# Minibinder variants against an SRPBCC family protein

The binder covers a mixed surface on an SRPBCC family protein from Actinomycetes: strands bearing aromatic side chains, neighbouring loops and a largely nonpolar helical face, with arginines scattered among them.

Target sequence: MTADVRVARRVAVPADVAWHVLTDWPAQGSWMPLTRVRVAGPGDGREVGARLEAWTGVGRAGFLDTMVVTAWEPPRRCEVLHTGRLVRGPGIFAVRPVGEADCEVVWEEWLDLPLGVAGRVGWPVVRPLVRAGLSVALRRFAGYAERLHRLR

Starting binder, 92 residues in four helices: RKSRADRAFEEFADDGDEDFDDLGDSEDDSDDALDDQIDANAFLMAQSLLLFLEAVDDPDSESFPSAVAAAIRYFRKSAARFIRALRRRAAR

Predicted starting complex, target first:
Amino acid sequence: MTADVRVARRVAVPADVAWHVLTDWPAQGSWMPLTRVRVAGPGDGREVGARLEAWTGVGRAGFLDTMVVTAWEPPRRCEVLHTGRLVRGPGIFAVRPVGEADCEVVWEEWLDLPLGVAGRVGWPVVRPLVRAGLSVALRRFAGYAERLHRLR
Amino acid sequence: RKSRADRAFEEFADDGDEDFDDLGDSEDDSDDALDDQIDANAFLMAQSLLLFLEAVDDPDSESFPSAVAAAIRYFRKSAARFIRALRRRAAR
């Protein structure tokens, strides 16, 4: 089944470095614009059953994206299930080694838009914009991870 | 009673307005900078649409009027910047 949105980007760090940076959930706001993430409950969110909460907003206009980790396959793949009202469905974060010093990060989302007329009429316009936004996020992720790796 | 969005906003603190303006706005006309502006404002348009959809899904919230107004304002701003960047890119 093809994801509704899929973005991928080469990252100039080893795959396990990208994996650790990607799955440091509270640090996601350092590379994901307008977003802050926390782990809801104990632990660091790196296990099946972990609950994650992401707030995305500008001023008082915002939404809460709630997730539960449904698959945890370090250091390569994580699946979450979005459990919110707007953002629902599985999401996959994957890291594929390319060589010893670089990798490819893949982000896939299956988005179920529960809103009636607004969701149906807007979806052909919204999907390309969401894809562009996730591409921006992955570009910022790559820069963030590469910067952290160089400064070690 | 407060909505989910109101409670989440209070927990996460609001500093998103500066990120919105910084991400989508630049005076640099180089091809790379224009491409970045196009991408950034596409992202901001998408986020503004998601914010709008979230707001209208909870119309009984006390924050509904301000959330809808903000989402529309941010969408209009990012769309205007997006179109301007496309026009400037095409003119080069």

All structures and binding effects here come from computer modelling, not from measurement.

## A13→Q

A13→Q is predicted to be harmless. This binder loop alanine only grazes target R36, and glutamine finds no lasting partner, so the starting design remains the current lead.

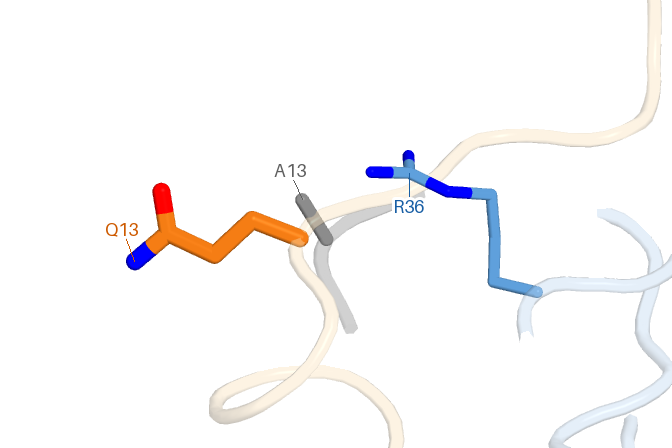
A13→Q beside target R36, with the old side chain in gray, the new one in orange and target residues in blue. Here and below, any dashes link polar atoms that lie close in one sampled model; a bond that most other predictions lack is treated as absent in the text.

## L50→M

Predicted binding is about the same with L50→M, which is not kept. From helix 3, both side chains rest against target F63 and L86, suggesting that flexible methionine can fill leucine's nonpolar role.

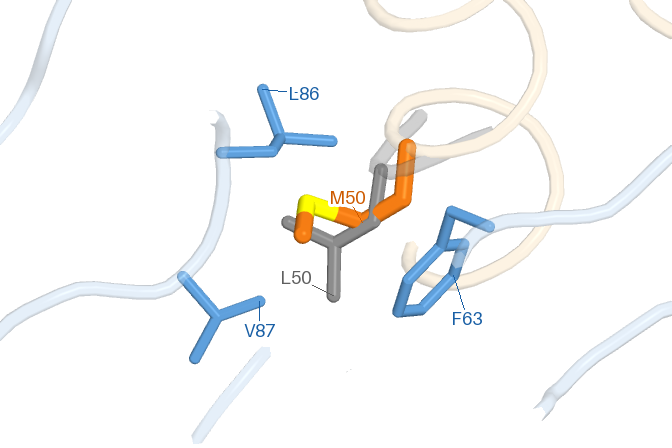
L50→M with target F63, L86 and V87.

## E54→M + A70→F

The variant E54→M + A70→F comes out behind in the prediction. In the current lead, E54 on helix 3 touches target F63 and forms a salt bridge with R85, while A70 on helix 4 brushes target A61. Lost charge pairing or added bulk could be responsible, but neither new side chain can be placed reliably.

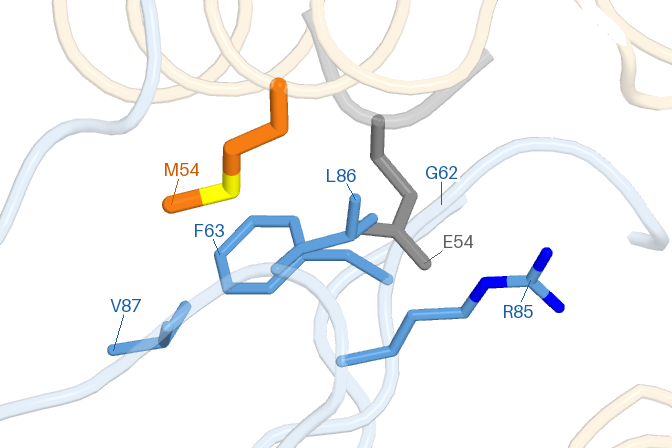
E54→M with target G62, F63, R85, L86 and V87.

## D36→Y

D36→Y is predicted to boost binding, and this variant becomes the current lead. The helix 3 aspartate pairs with target R139, whereas tyrosine lies against both V136 and R139. The arginine also loses its salt bridge to binder D39, which now meets target A132, but gains one to binder D32. The ring thus seems to add nonpolar contact while a nearby acid balances the charge.

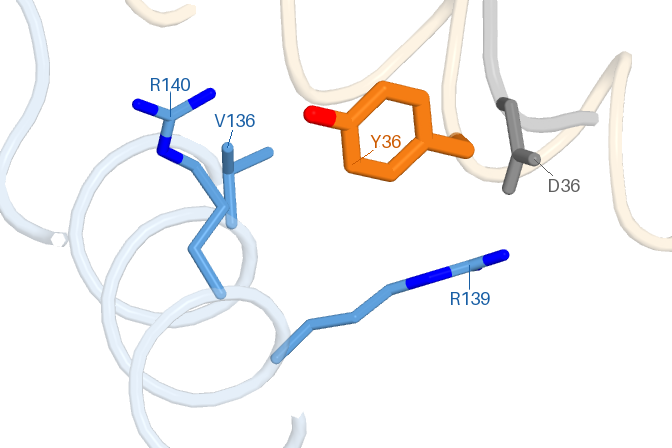
D36→Y with target V136, R139 and R140.

## L50→I + L53→H

With L50→I + L53→H, predicted binding is far weaker. Both helix 3 leucines contact target L86, and L50 also meets F63. Isoleucine branches closer to the backbone and histidine is more polar, so either could suit this hydrophobic patch poorly. The variant's modelled placement is too uncertain to say more.

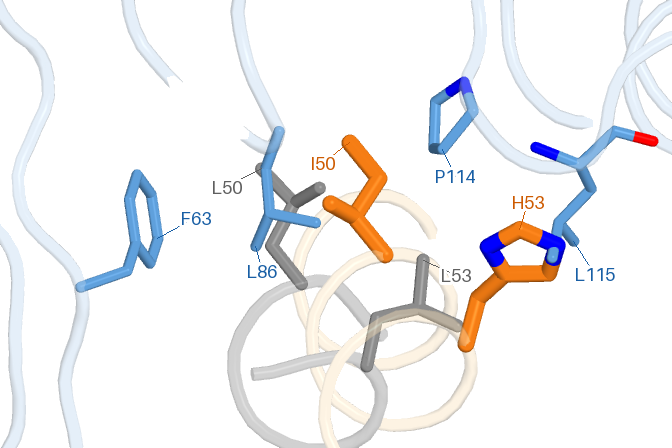
L50→I + L53→H laid onto the earlier design's pose, with target F63, L86, P114 and L115.

## L51→I

L51→I comes out ahead in the prediction and is carried forward. Leucine at this helix 3 position lies over target A61, G62 and F63; isoleucine keeps those contacts and adds G57. Glycines leave the strand backbone accessible, and isoleucine's shape may fit this shallow surface more closely.

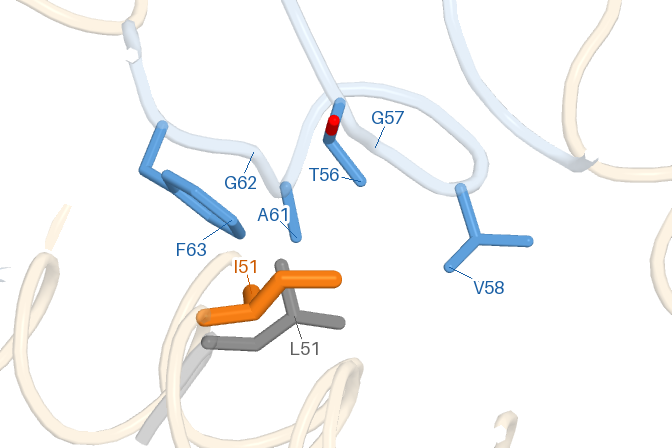
L51→I with target G57, A61, G62 and F63.

## F43→W

F43→W makes little difference to predicted binding and is not adopted. The helix 3 phenylalanine sits against target M32, P33 and G133. Tryptophan retains the last two and trades M32 for L34 and T56, so the site appears to accept a larger ring without rewarding it.

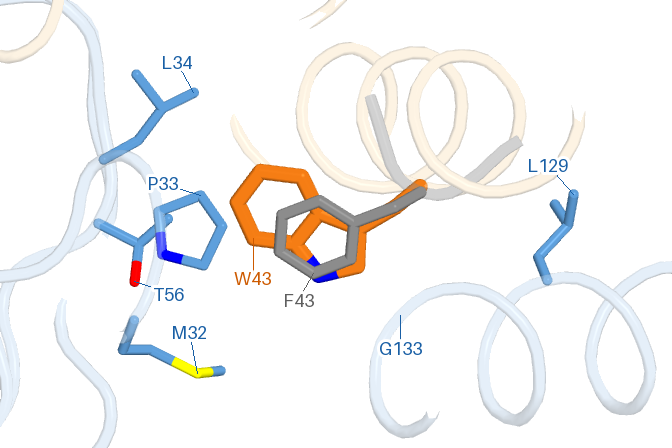
F43→W with target M32, P33, L34, T56 and G133.

## D57→R

The mutation D57→R is predicted to be harmful. Aspartate on helix 3 forms a salt bridge with target R85. Arginine still touches that residue but puts two positive charges together, probably turning attraction into repulsion.

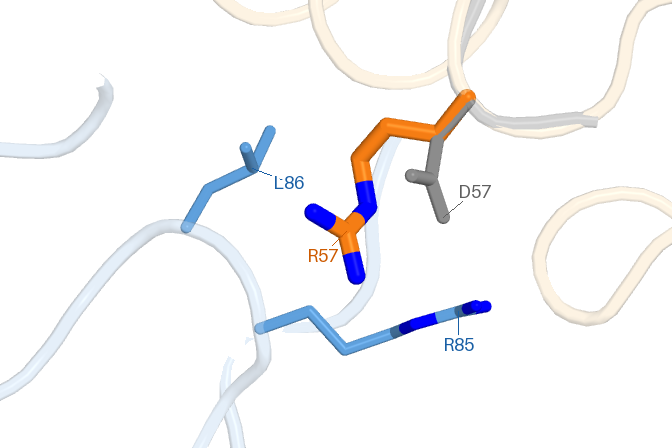
D57→R with target R85 and L86.

## L23→Y

Predicted binding is weaker with L23→Y. The helix 2 leucine contacts target P33, and tyrosine reaches both P33 and L34. Elsewhere, binder D6 gains a salt bridge to target R60 and binder A67 meets target A61. These added contacts do not explain the decline.

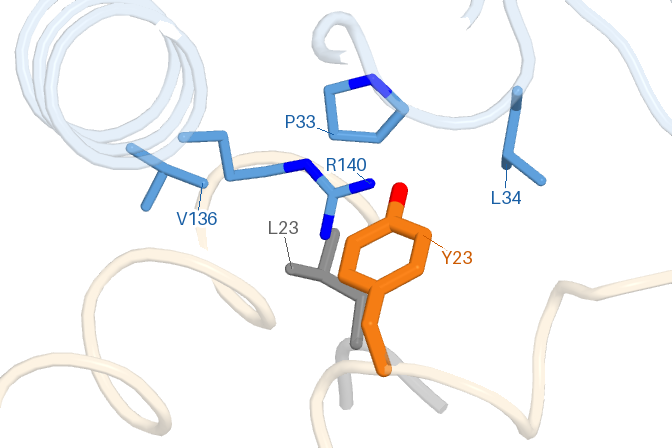
L23→Y with target P33, L34, V136 and R140.

## E11→R + D39→G

Together, E11→R + D39→G are predicted to be helpful, and both enter the current lead. On helix 1, E11 pairs with target R38 but lies near the like-charged E53. Arginine reverses this, pairing with E53 while lying near R38. On helix 3, D39 rests against target A132, whereas glycine only skims A132, G133 and V136.

Binder A5, D6 and F12 gain contacts with target W55, R60 and A54, respectively, while binder A46 loses target L129 and binder I51 loses target F63. The new charge pairing or the reduced bulk may help the binder settle, but neither mutation can be credited alone.

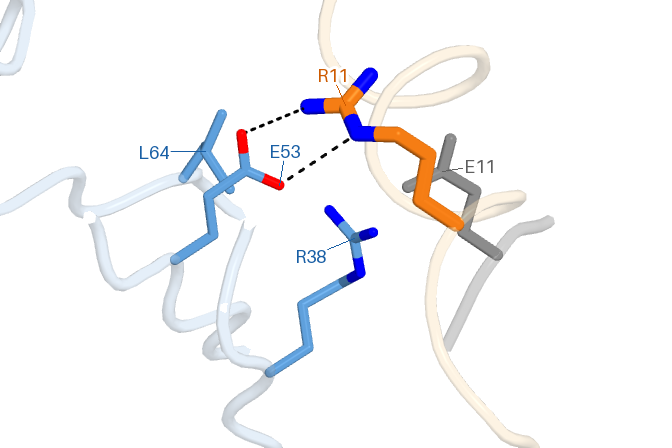
E11→R with target R38, E53 and L64.

## F9→Y

F9→Y comes out level in the prediction, leaving the current lead unchanged. Either ring on helix 1 covers target W55, G59 and R60. Tyrosine also reaches target R36, to no evident advantage.

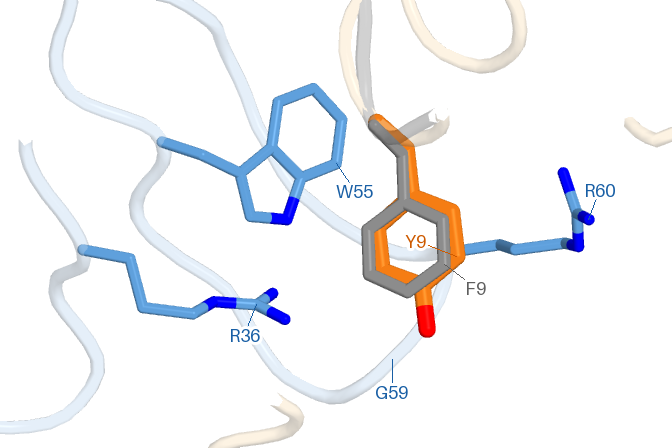
F9→Y with target R36, W55, G59 and R60.

## F12→E + E54→W

The pair F12→E + E54→W is predicted to diminish binding. From the loop after helix 1, F12 spreads across target R36, V37, R38, E53, A54, W55 and L64; glutamate makes only a backbone hydrogen bond to R36. At binder position 54, tryptophan extends the contact with target F63 to L64, R85 and L86, and helix 1 contacts also rearrange. Losing the phenylalanine ring is a plausible cause, though its effect is not isolated.

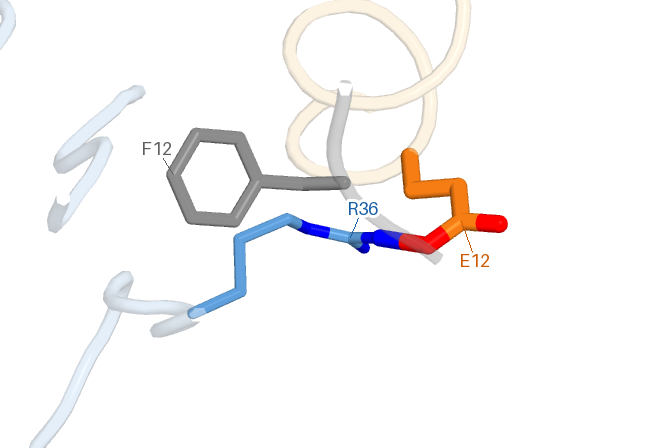
F12→E beside target R36, with the old binder laid onto the new pose.

## L44→M

L44→M is predicted to be harmless but is not retained. Both side chains reach from helix 3 to target L34, consistent with a conservative nonpolar swap, and small contact changes elsewhere bring no net benefit.

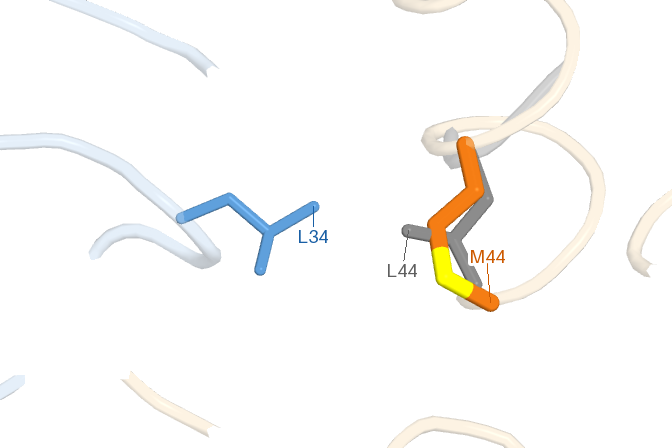
L44→M beside target L34.

## G39→L

G39→L comes out far behind in the prediction. Where glycine lightly meets the target helix, leucine presses against target P33, G133 and V136. The binder shifts, and its R4, A8 and F9 lose their contacts with target R85, L64 and W55, respectively. A bulky side chain here probably acts as a wedge, disturbing distant parts of the interface.

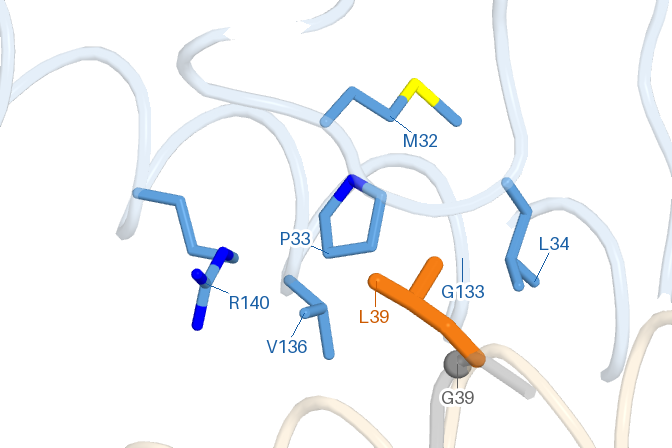
G39→L with target P33, G133 and V136, the old binder laid onto the new pose.

## R11→E + F43→M

Predicted binding is much weaker for R11→E + F43→M. Binder position 11 loses its salt bridge to target E53 and has no stable partner. Methionine keeps target G133 but gives up the ring's contacts with M32 and P33. The binder moves, gaining contacts along the target helix while its R4 and D6 leave target R85 and R60. Either mutation could drive the shift.

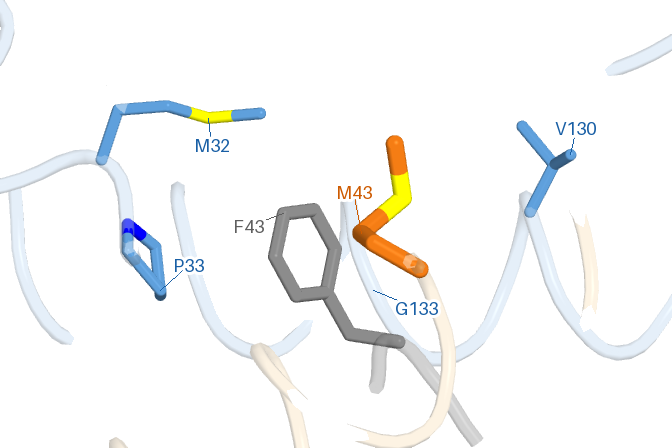
F43→M with target M32, P33, V130 and G133.

## D17→K + F20→L

D17→K + F20→L leaves predicted binding about the same, and neither is kept. In the binder loop, D17 pairs with target R36; lysine instead lies along T35 and R36 and hydrogen-bonds to the T35 backbone. On helix 2, leucine loses the contact that F20 makes with target V58. The changes may each be minor, or they may offset one another.

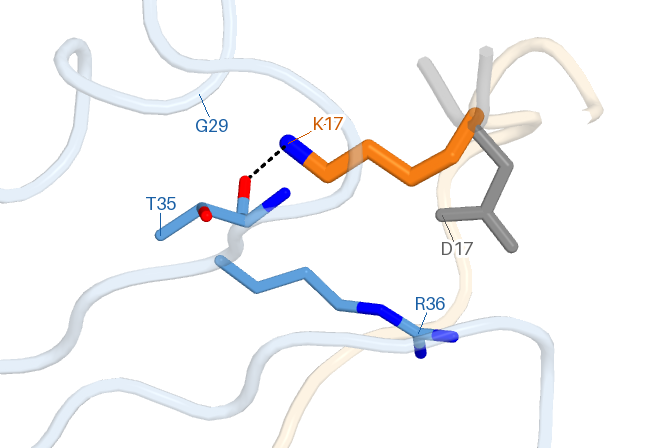
D17→K with target G29, T35 and R36.

## E18→Q

E18→Q is predicted to be neutral, so the current lead stands. The loop glutamate forms a salt bridge with target R140, while glutamine touches target L34 and hydrogen-bonds to the backbone of L34 and T35. Binder I51 also regains target F63. These contacts may compensate for the lost charge pair.

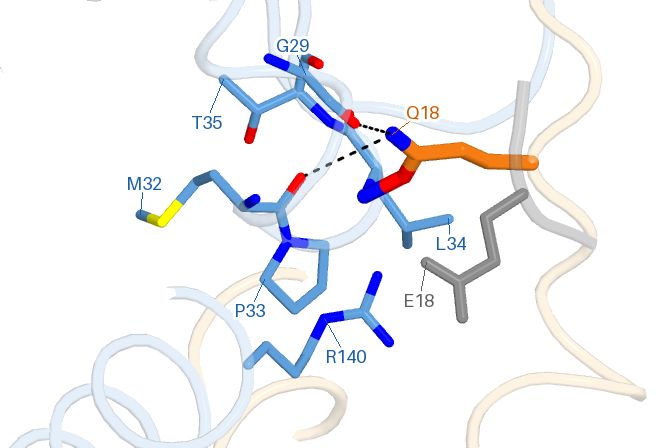
E18→Q with target L34, T35 and R140.

## E11→R + D36→Y + D39→G + L51→I

The best design overall carries these four mutations and comes out far ahead of the start in the prediction, with a confidently modelled interface.

Final sequence: RKSRADRAFERFADDGDEDFDDLGDSEDDSDDALDYQIGANAFLMAQSLLIFLEAVDDPDSESFPSAVAAAIRYFRKSAARFIRALRRRAAR

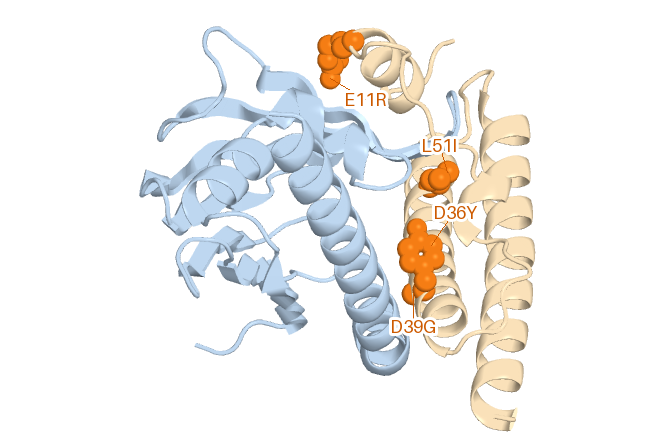
The final complex, with the target in pale blue, the binder in pale orange and side chains that differ from the start as orange spheres.

## What this target wants from a binder

The predictions favor a helix 3 with closely matched side chains: tyrosine at 36 against target V136, R139 and R140, an aromatic ring at 43 near target P33 and G133, and isoleucine at 51 over target A61 and G62. Around target L86, they support leucine or methionine at binder position 50 and, less certainly, leucine at 53. On the target strands around W55, binder F9 and F12 supply broad aromatic contact, with tyrosine equally acceptable at 9.

Among the charges, the predictions favor aspartate at 57 opposite target R85. They also favor arginine at 11, opposite target E53, in combination with glycine at 39.

They disfavor leucine's bulk at 39, a positive charge at 57 and tyrosine in place of binder L23. The pairs L50→I + L53→H, R11→E + F43→M, E54→M + A70→F and F12→E + E54→W also weaken predicted binding, although the responsible member of each is unresolved. Added contacts alone are a poor guide on this surface, where shape and charge fit appear to matter more.